Substitutions in a minibinder against a bacterial heme-degrading domain protein

The target is a bacterial heme-degrading domain-containing protein: MDAQVDMLLAQESKLQFSSFSFEDGVSVGLDLLDRARLDKLPVVVDVFAYGQQLFHAALPRSQADNGEWVARKRRTVLRFSHSSLYMGTYCKSIGMELDQKYYLPPCTYASQGGGFPILLRDGGVIGVVTVSGLAEEDDHALVVAALEAHLTKQQ

The starting binder has 64 residues: MATEAERASRRRKARYYRSQLRFFAEAYRESEGGDGATREEYLKVMKYFIESLLEIAEEEEEDR

Structure prediction before any mutation:
């Protein structure tokens, strides 16, 4: 298995929460916003959990298309229970595209990084944290940084 | 020659790799005396981030 694929699975195994409330979702969103504003990143930030959007912000110089990418990345994470970067990296490692491997309608799902599952240690995926606007690994890294920081605060 | 945006992205990636290396190094130390397979997984992930940081260093050298 590809070393990046293994690393991405390890991130998902470590970034699991004992509990995750509506307020936790807002807090993660605010932390992402603060991080993106500090570096003046032209991104859209989104936290979706328990069937609804808990936080959404579009920073200066982001584009409406970034919001469409947020939706596509979120769909991927919710459908497959893995980060969107993992799904893209895995498909690449076997020489396939996401849509082809899983018989998906075109333009609906994303195989680019930036969506990451909100995982409960004893439950599963209850939501998605998503960033869109940078290169896929940069989008992914920003989401991971915020989730890691929040997990550290909980412990 | 890299643009300022590309250099900024490289700096963000380096920060991310260092943070992840620390995160997994702490996980490895906390798992002392625990499951051997889990500890091996952490070491492999640490290796991945160390190699990623070395690639960043090489890119920085080439960019000069």
């Amino acid at each position: 298995m590809d070393a990046q694929v293994d690393m991405l699975l390890a991130q998902e195994s470590k970034l699991q929460f004992s509990s995750f409330s509506f307020e936790d979702g807002v807090s993660v969103g605010l932390d992402l916003l603060d991080r993106a504003r500090l570096d003046k990143l032209p991104v859209v930030v989104d936290v979706f959990a328990y069937g609804q959007q808990l936080f959404h912000a579009a920073l200066p110089r982001s584009q409406a298309d970034n919001g469409e990418w947020v939706a596509r990345k979120r769909r991927t994470v919710l459908r497959f229970s893995h980060s969107s970067l993992y799904m893209g990296t895995y498909c690449k490692s076997i020489g396939m595209e996401l849509d082809q491997k899983y018989y998906l309608p075109p333009c609906t799902y994303a195989s680019q990084g930036g969506g990451f599952p909100i995982l409960l240690r004893d439950g599963g995926v209850i939501g998605v944290v998503t960033v869109s606007g940078l290169a896929e690994e940069d989008d992914h890294a920003l989401v991971v940084a915020a989730l890691e920081a929040h997990l550290t605060k909980q412990q | 020659m890299a643009t300022e945006a590309e250099r900024a992205s490289r700096r963000r990636k380096a920060r991310y790799y260092r943070s992840q290396l620390r995160f997994f190094a702490e996980a490895y130390r906390e798992s002392e005396g625990g499951d051997g397979a889990t500890r091996e997984e952490y070491l492999k992930v640490m290796k991945y981030f160390i190699e990623s940081l070395l690639e960043i260093a090489e890119e920085e050298e080439e960019d000069r």

The site is mostly helical, comprising target residues A3 to K14 and E137 to E148, with D39 and the loop residue L41 alongside. The binder's first helix reaches across both stretches, while its second lies against target A3, Q4, M7, A10 and K14. Every structure and effect described here comes from prediction, with nothing measured. Each candidate alters the working design, the best binder so far, which is initially the starting sequence.

1. The first candidate changes Y to I at position 16 and A to W at position 27, both in the first helix. Binder Y16 hydrogen-bonds to target Q11 and rests on A141 and V144; binder A27 touches target K14. Predicted binding is sharply reduced, and no reliable pose emerges. Isoleucine cannot make the hydrogen bond, and tryptophan may crowd the lysine.

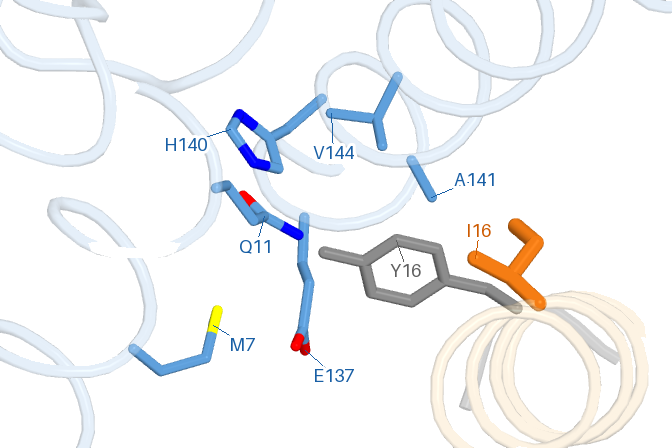
Y to I at position 16, overlaid on the earlier pose near target Q11, A141 and V144, with the old side chain gray, the new one orange and target residues blue. These views use one predicted model apiece and draw its polar contacts as dashes; the discussion ignores those that don't recur across predictions.

2. Next come S to G at position 9 and K to H at position 13. Binder S9 hydrogen-bonds to target D138, and binder K13 grazes target E137 and D138. The pair is expected to reduce affinity greatly, and the binder's placement becomes uncertain. Losing a hydroxyl and a positive charge beside this acidic patch could explain it.

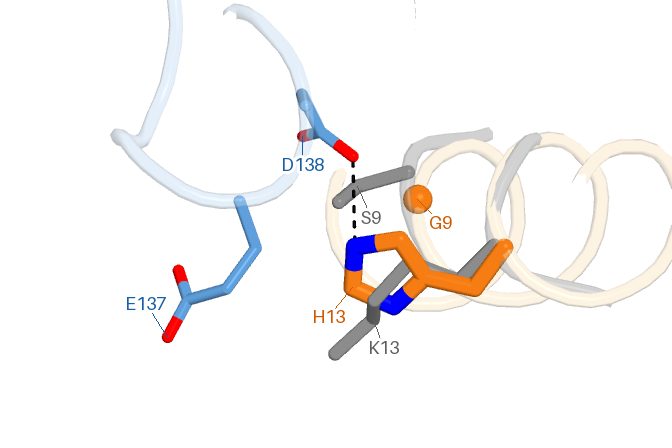
S to G at position 9 and K to H at position 13, beside target E137 and D138.

3. S to G at position 9 now accompanies E to D at position 41. The serine bonds to target D138, while the glutamate, in the second helix, lies against target A10. Predicted binding falls steeply, without a dependable pose. Glycine and aspartate both favor helices less than the residues they replace, which may compound any lost contact.

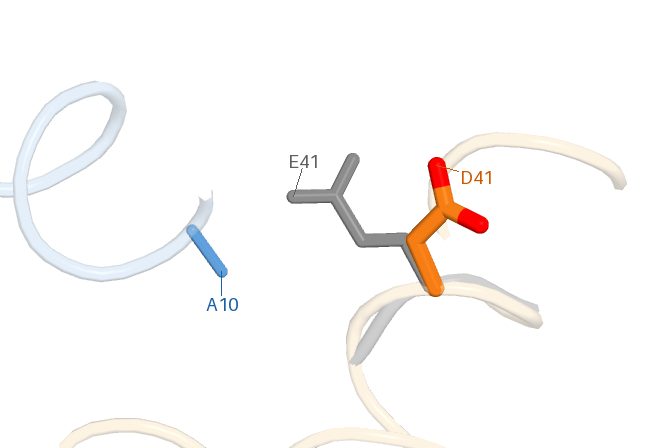
E to D at position 41, overlaid on the earlier pose by target A10.

4. This candidate combines R to A at position 12 with E to D at position 41. Binder R12 lies on target L41 and forms a salt bridge with D138; binder E41 meets target A10. Modelled binding is much weaker, and the arrangement is unresolved. Alanine offers neither arginine's reach nor its charge, though the aspartate may share responsibility.

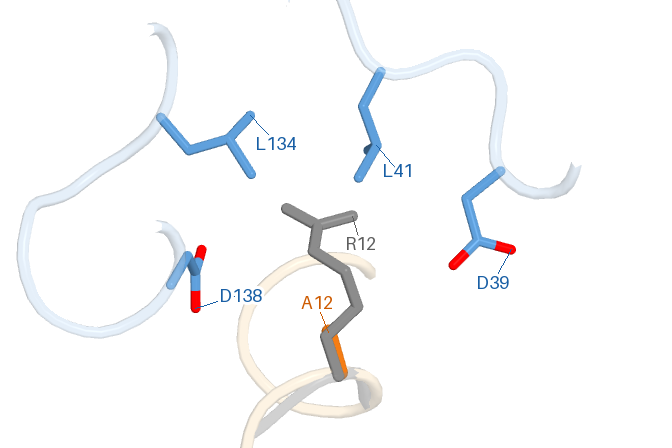
R to A at position 12, overlaid on the earlier pose near target D39, L41 and D138.

5. Here the substitutions are F to I at position 23 and A to L at position 27. Binder F23 covers target K14, L15 and E148, and binder A27 also meets that lysine. A large loss of affinity is predicted, with no trustworthy pose. Both candidates that enlarge position 27 have fared poorly, suggesting limited room there.

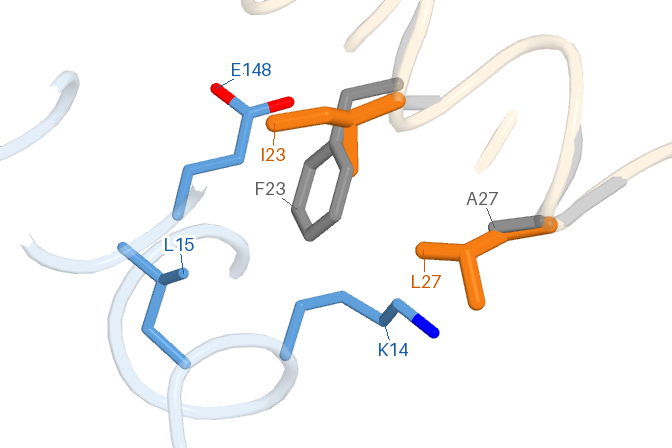
F to I at position 23 and A to L at position 27, overlaid on the earlier pose near target K14, L15 and E148.

6. Y to F at position 48 and F to Y at position 49 exchange neighboring rings in the second helix. Binder Y48 rests on target A3, Q4 and M7, and binder F49 on the same methionine. Predicted binding is greatly reduced, and the pose is uncertain. Only a hydroxyl moves, perhaps into a greasy spot that accommodates it poorly.

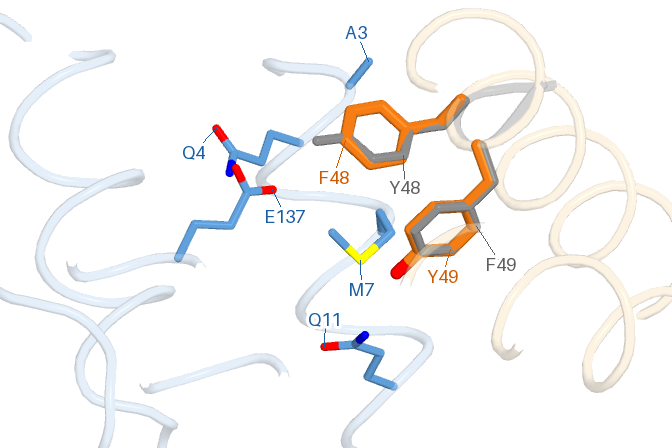
Y to F at position 48 and F to Y at position 49, overlaid on the earlier pose near target A3, Q4 and M7.

7. Q to M at position 20 is paired with Y to W at position 48. Binder Q20 hydrogen-bonds to target Q11 and E148, while the tyrosine covers target A3, Q4 and M7. Expected affinity drops sharply, with no settled placement. Methionine cannot replace the amide's hydrogen bonds, and the larger ring may fit badly.

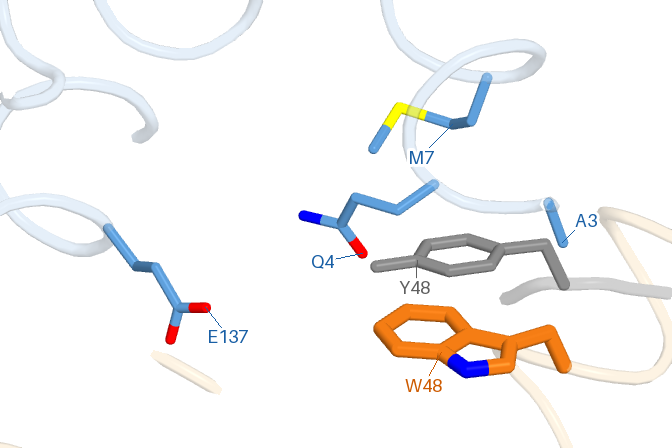
Y to W at position 48, near target A3, Q4 and M7.

8. Y to W at position 48 returns, with R to E at position 12. The tyrosine sits on the target's first helix, and the arginine contacts target L41 and D138. Predicted binding is far poorer, and no convincing pose is found. Glutamate would probably repel target D138, although its effect cannot be separated from the tryptophan's.

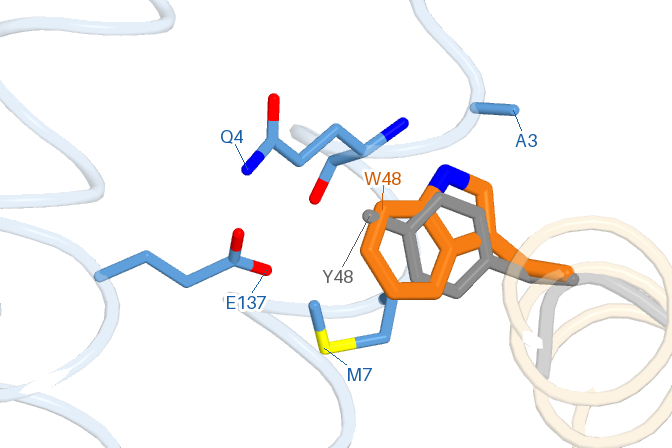
Y to W at position 48, overlaid on the earlier pose near target A3, Q4 and M7.

9. Two tyrosines change, Y to F at position 17 and Y to M at position 48. The first touches and hydrogen-bonds to target E137; the second covers target A3, Q4 and M7. This is expected to reduce affinity substantially, and the pose is unreliable. The missing hydroxyl at 17 or the missing ring at 48 could be responsible.

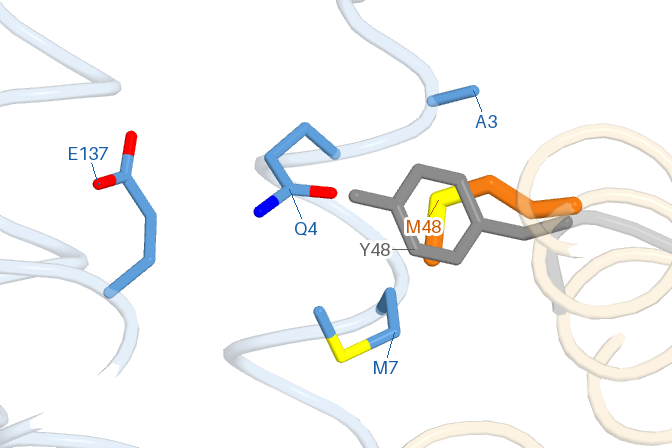
Y to M at position 48, near target A3, Q4, M7 and E137.

10. The next candidate makes E to L at position 41 and M to A at position 46, both in the second helix. Binder E41 touches target A10, while binder M46 has no consistent target contact. Predicted binding is improved, and both substitutions enter the working design. The leucine still meets target A10, and the alanine makes no lasting contact. A nonpolar side chain plausibly suits that methyl group better than glutamate or aspartate does, though position 46 could contribute indirectly.

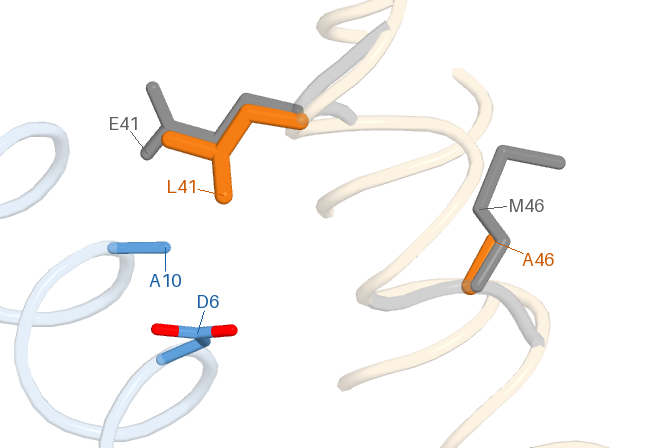
E to L at position 41 and M to A at position 46, with target D6 and A10.

11. On this background come Y to E at position 17 and Y to L at position 48. Binder Y17 hydrogen-bonds to target E137, and binder Y48 spans target A3, Q4 and M7. Predicted binding is strongly reduced. The glutamate has no stable contact, and the leucine keeps target A3 and M7 but loses Q4. Charge repulsion and reduced coverage are both plausible causes.

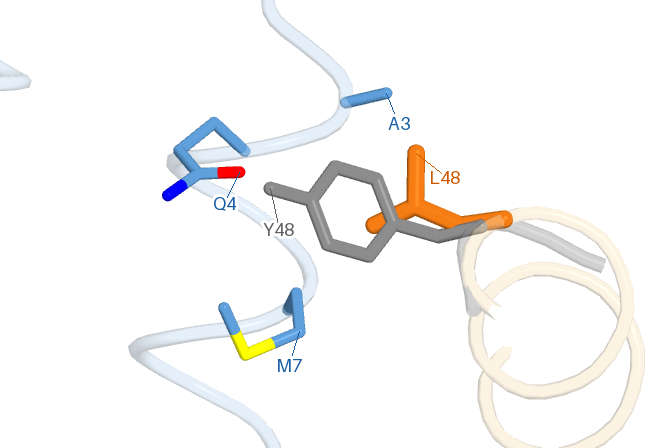
Y to L at position 48, against target A3, Q4 and M7.

12. Q to V at position 20 comes with F to H at position 24. Binder Q20 bonds to target Q11 and E148, and binder F24 lies across target A10, Q11 and K14. Computed binding is much worse, with no credible pose. The pair seems to reverse the required chemistry, removing a hydrogen-bonding group while making a nonpolar ring polar.

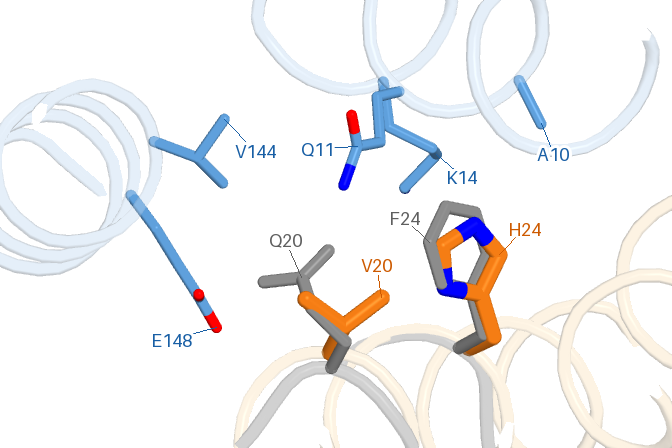
Q to V at position 20 and F to H at position 24, overlaid on the earlier pose near target A10, Q11, K14 and E148.

13. The substitutions now are K to L at position 13 and V to R at position 45. The lysine skims target E137 and D138, and the valine sits against target M7. Affinity is expected to fall greatly, and the binder cannot be placed reliably. Arginine is probably too long and polar beside the methionine, and the lysine's charge may also be missed.

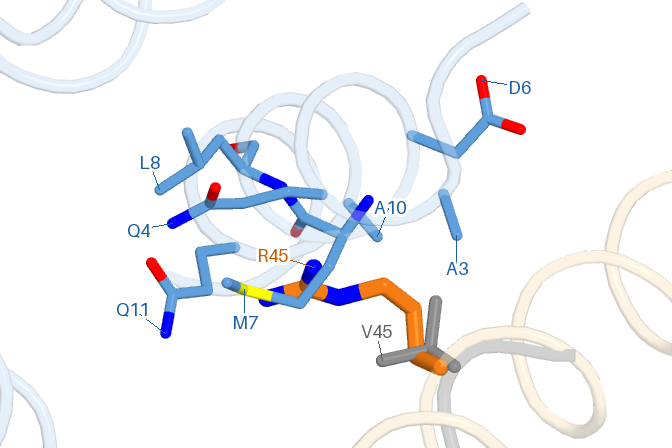
V to R at position 45, overlaid on the earlier pose near target D6, M7 and A10.

14. Y to I at position 48 is tested with F to K at position 49. Both original rings contact target M7, with the tyrosine also reaching target A3 and Q4. Predicted binding suffers a large reduction, leaving the pose in doubt. The methionine would lose its aromatic cover and gain a charged neighbor, a likely penalty.

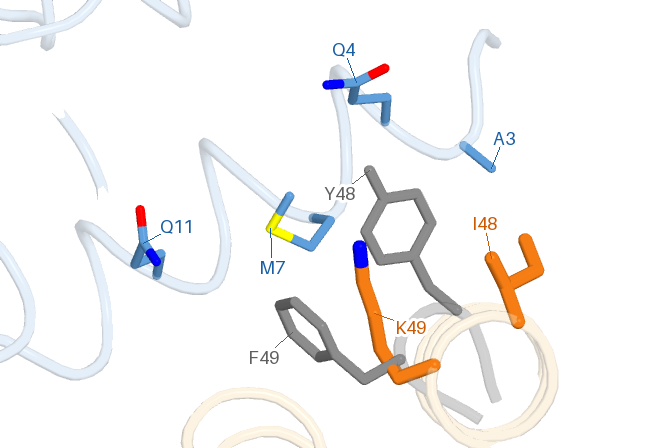
Y to I at position 48 and F to K at position 49, near target A3, Q4, M7 and Q11.

15. This candidate carries F to L at position 23 and V to E at position 45. Binder F23 meets target K14, L15 and E148; binder V45 meets target M7. Predicted binding is much reduced, and the binder adopts a different pose. The leucine only brushes target R75, while the glutamate forms a salt bridge with target R79, touches P105 and Y109, and hydrogen-bonds to the latter. A charge beside target M7 may disfavor the original site, and the new contacts apparently do not compensate.

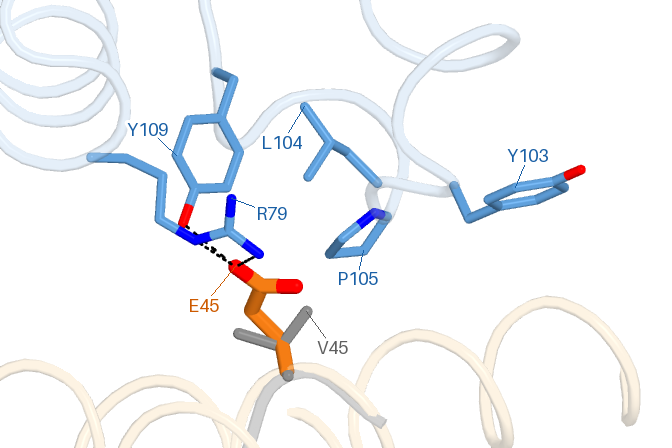
V to E at position 45 near target R79, P105 and Y109, with the old binder overlaid on the new pose.

16. F to I at position 23 is combined with V to A at position 45. The phenylalanine covers target K14, L15 and E148, and the valine touches target M7. The pair is expected to enhance affinity and joins the working design. The isoleucine keeps target K14 and E148, the alanine keeps target M7, and binder L41 and K44 gain contact with target D6. A smaller residue at 45 may let the second helix settle closer, though neither substitution is tested alone. Isoleucine at 23 is tolerated here, so the loss in candidate 5 may reflect its partner or the earlier background.

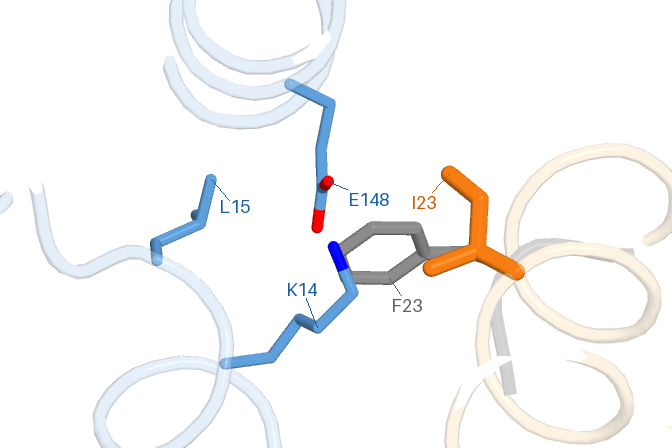
F to I at position 23, near target K14, L15 and E148.

The best design overall is candidate 16, which retains the substitutions of candidate 10: MATEAERASRRRKARYYRSQLRIFAEAYRESEGGDGATRELYLKAAKYFIESLLEIAEEEEEDR

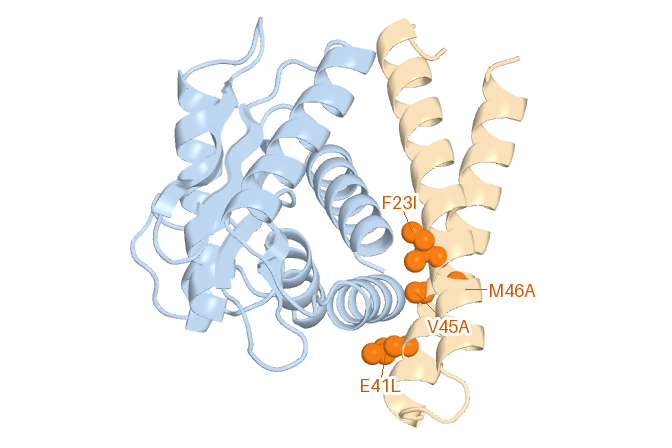
The whole final complex, with the target pale blue, the binder pale orange and side chains that differ from the start as orange spheres.

Its interface is modelled with confidence, and predicted binding is far better than at the start. Since substitutions always come in pairs, preferences at individual positions remain inferences.

Along the target's first helix, the predictions favor close nonpolar packing. Binder A45, Y48 and F49 surround target M7, with a small uncharged residue at 45 and the original rings at 48 and 49. Binder L41 covers target D6, L9 and A10, while binder K44 forms a salt bridge with that aspartate. Binder I23, F24, A27 and Y42 gather around target K14.

Elsewhere, the predictions favor keeping polar partners: binder Y16 and Q20 hydrogen-bonding to target Q11, binder S9 to target D138, and binder R15 pairing with target D39. Binder R12 rests on target L41, although its salt bridge is absent from the final model. The predictions argue against charge at binder positions 45 and 49, acids at 12, 17 and 41, bulk at 27, and replacing the tyrosine at 48.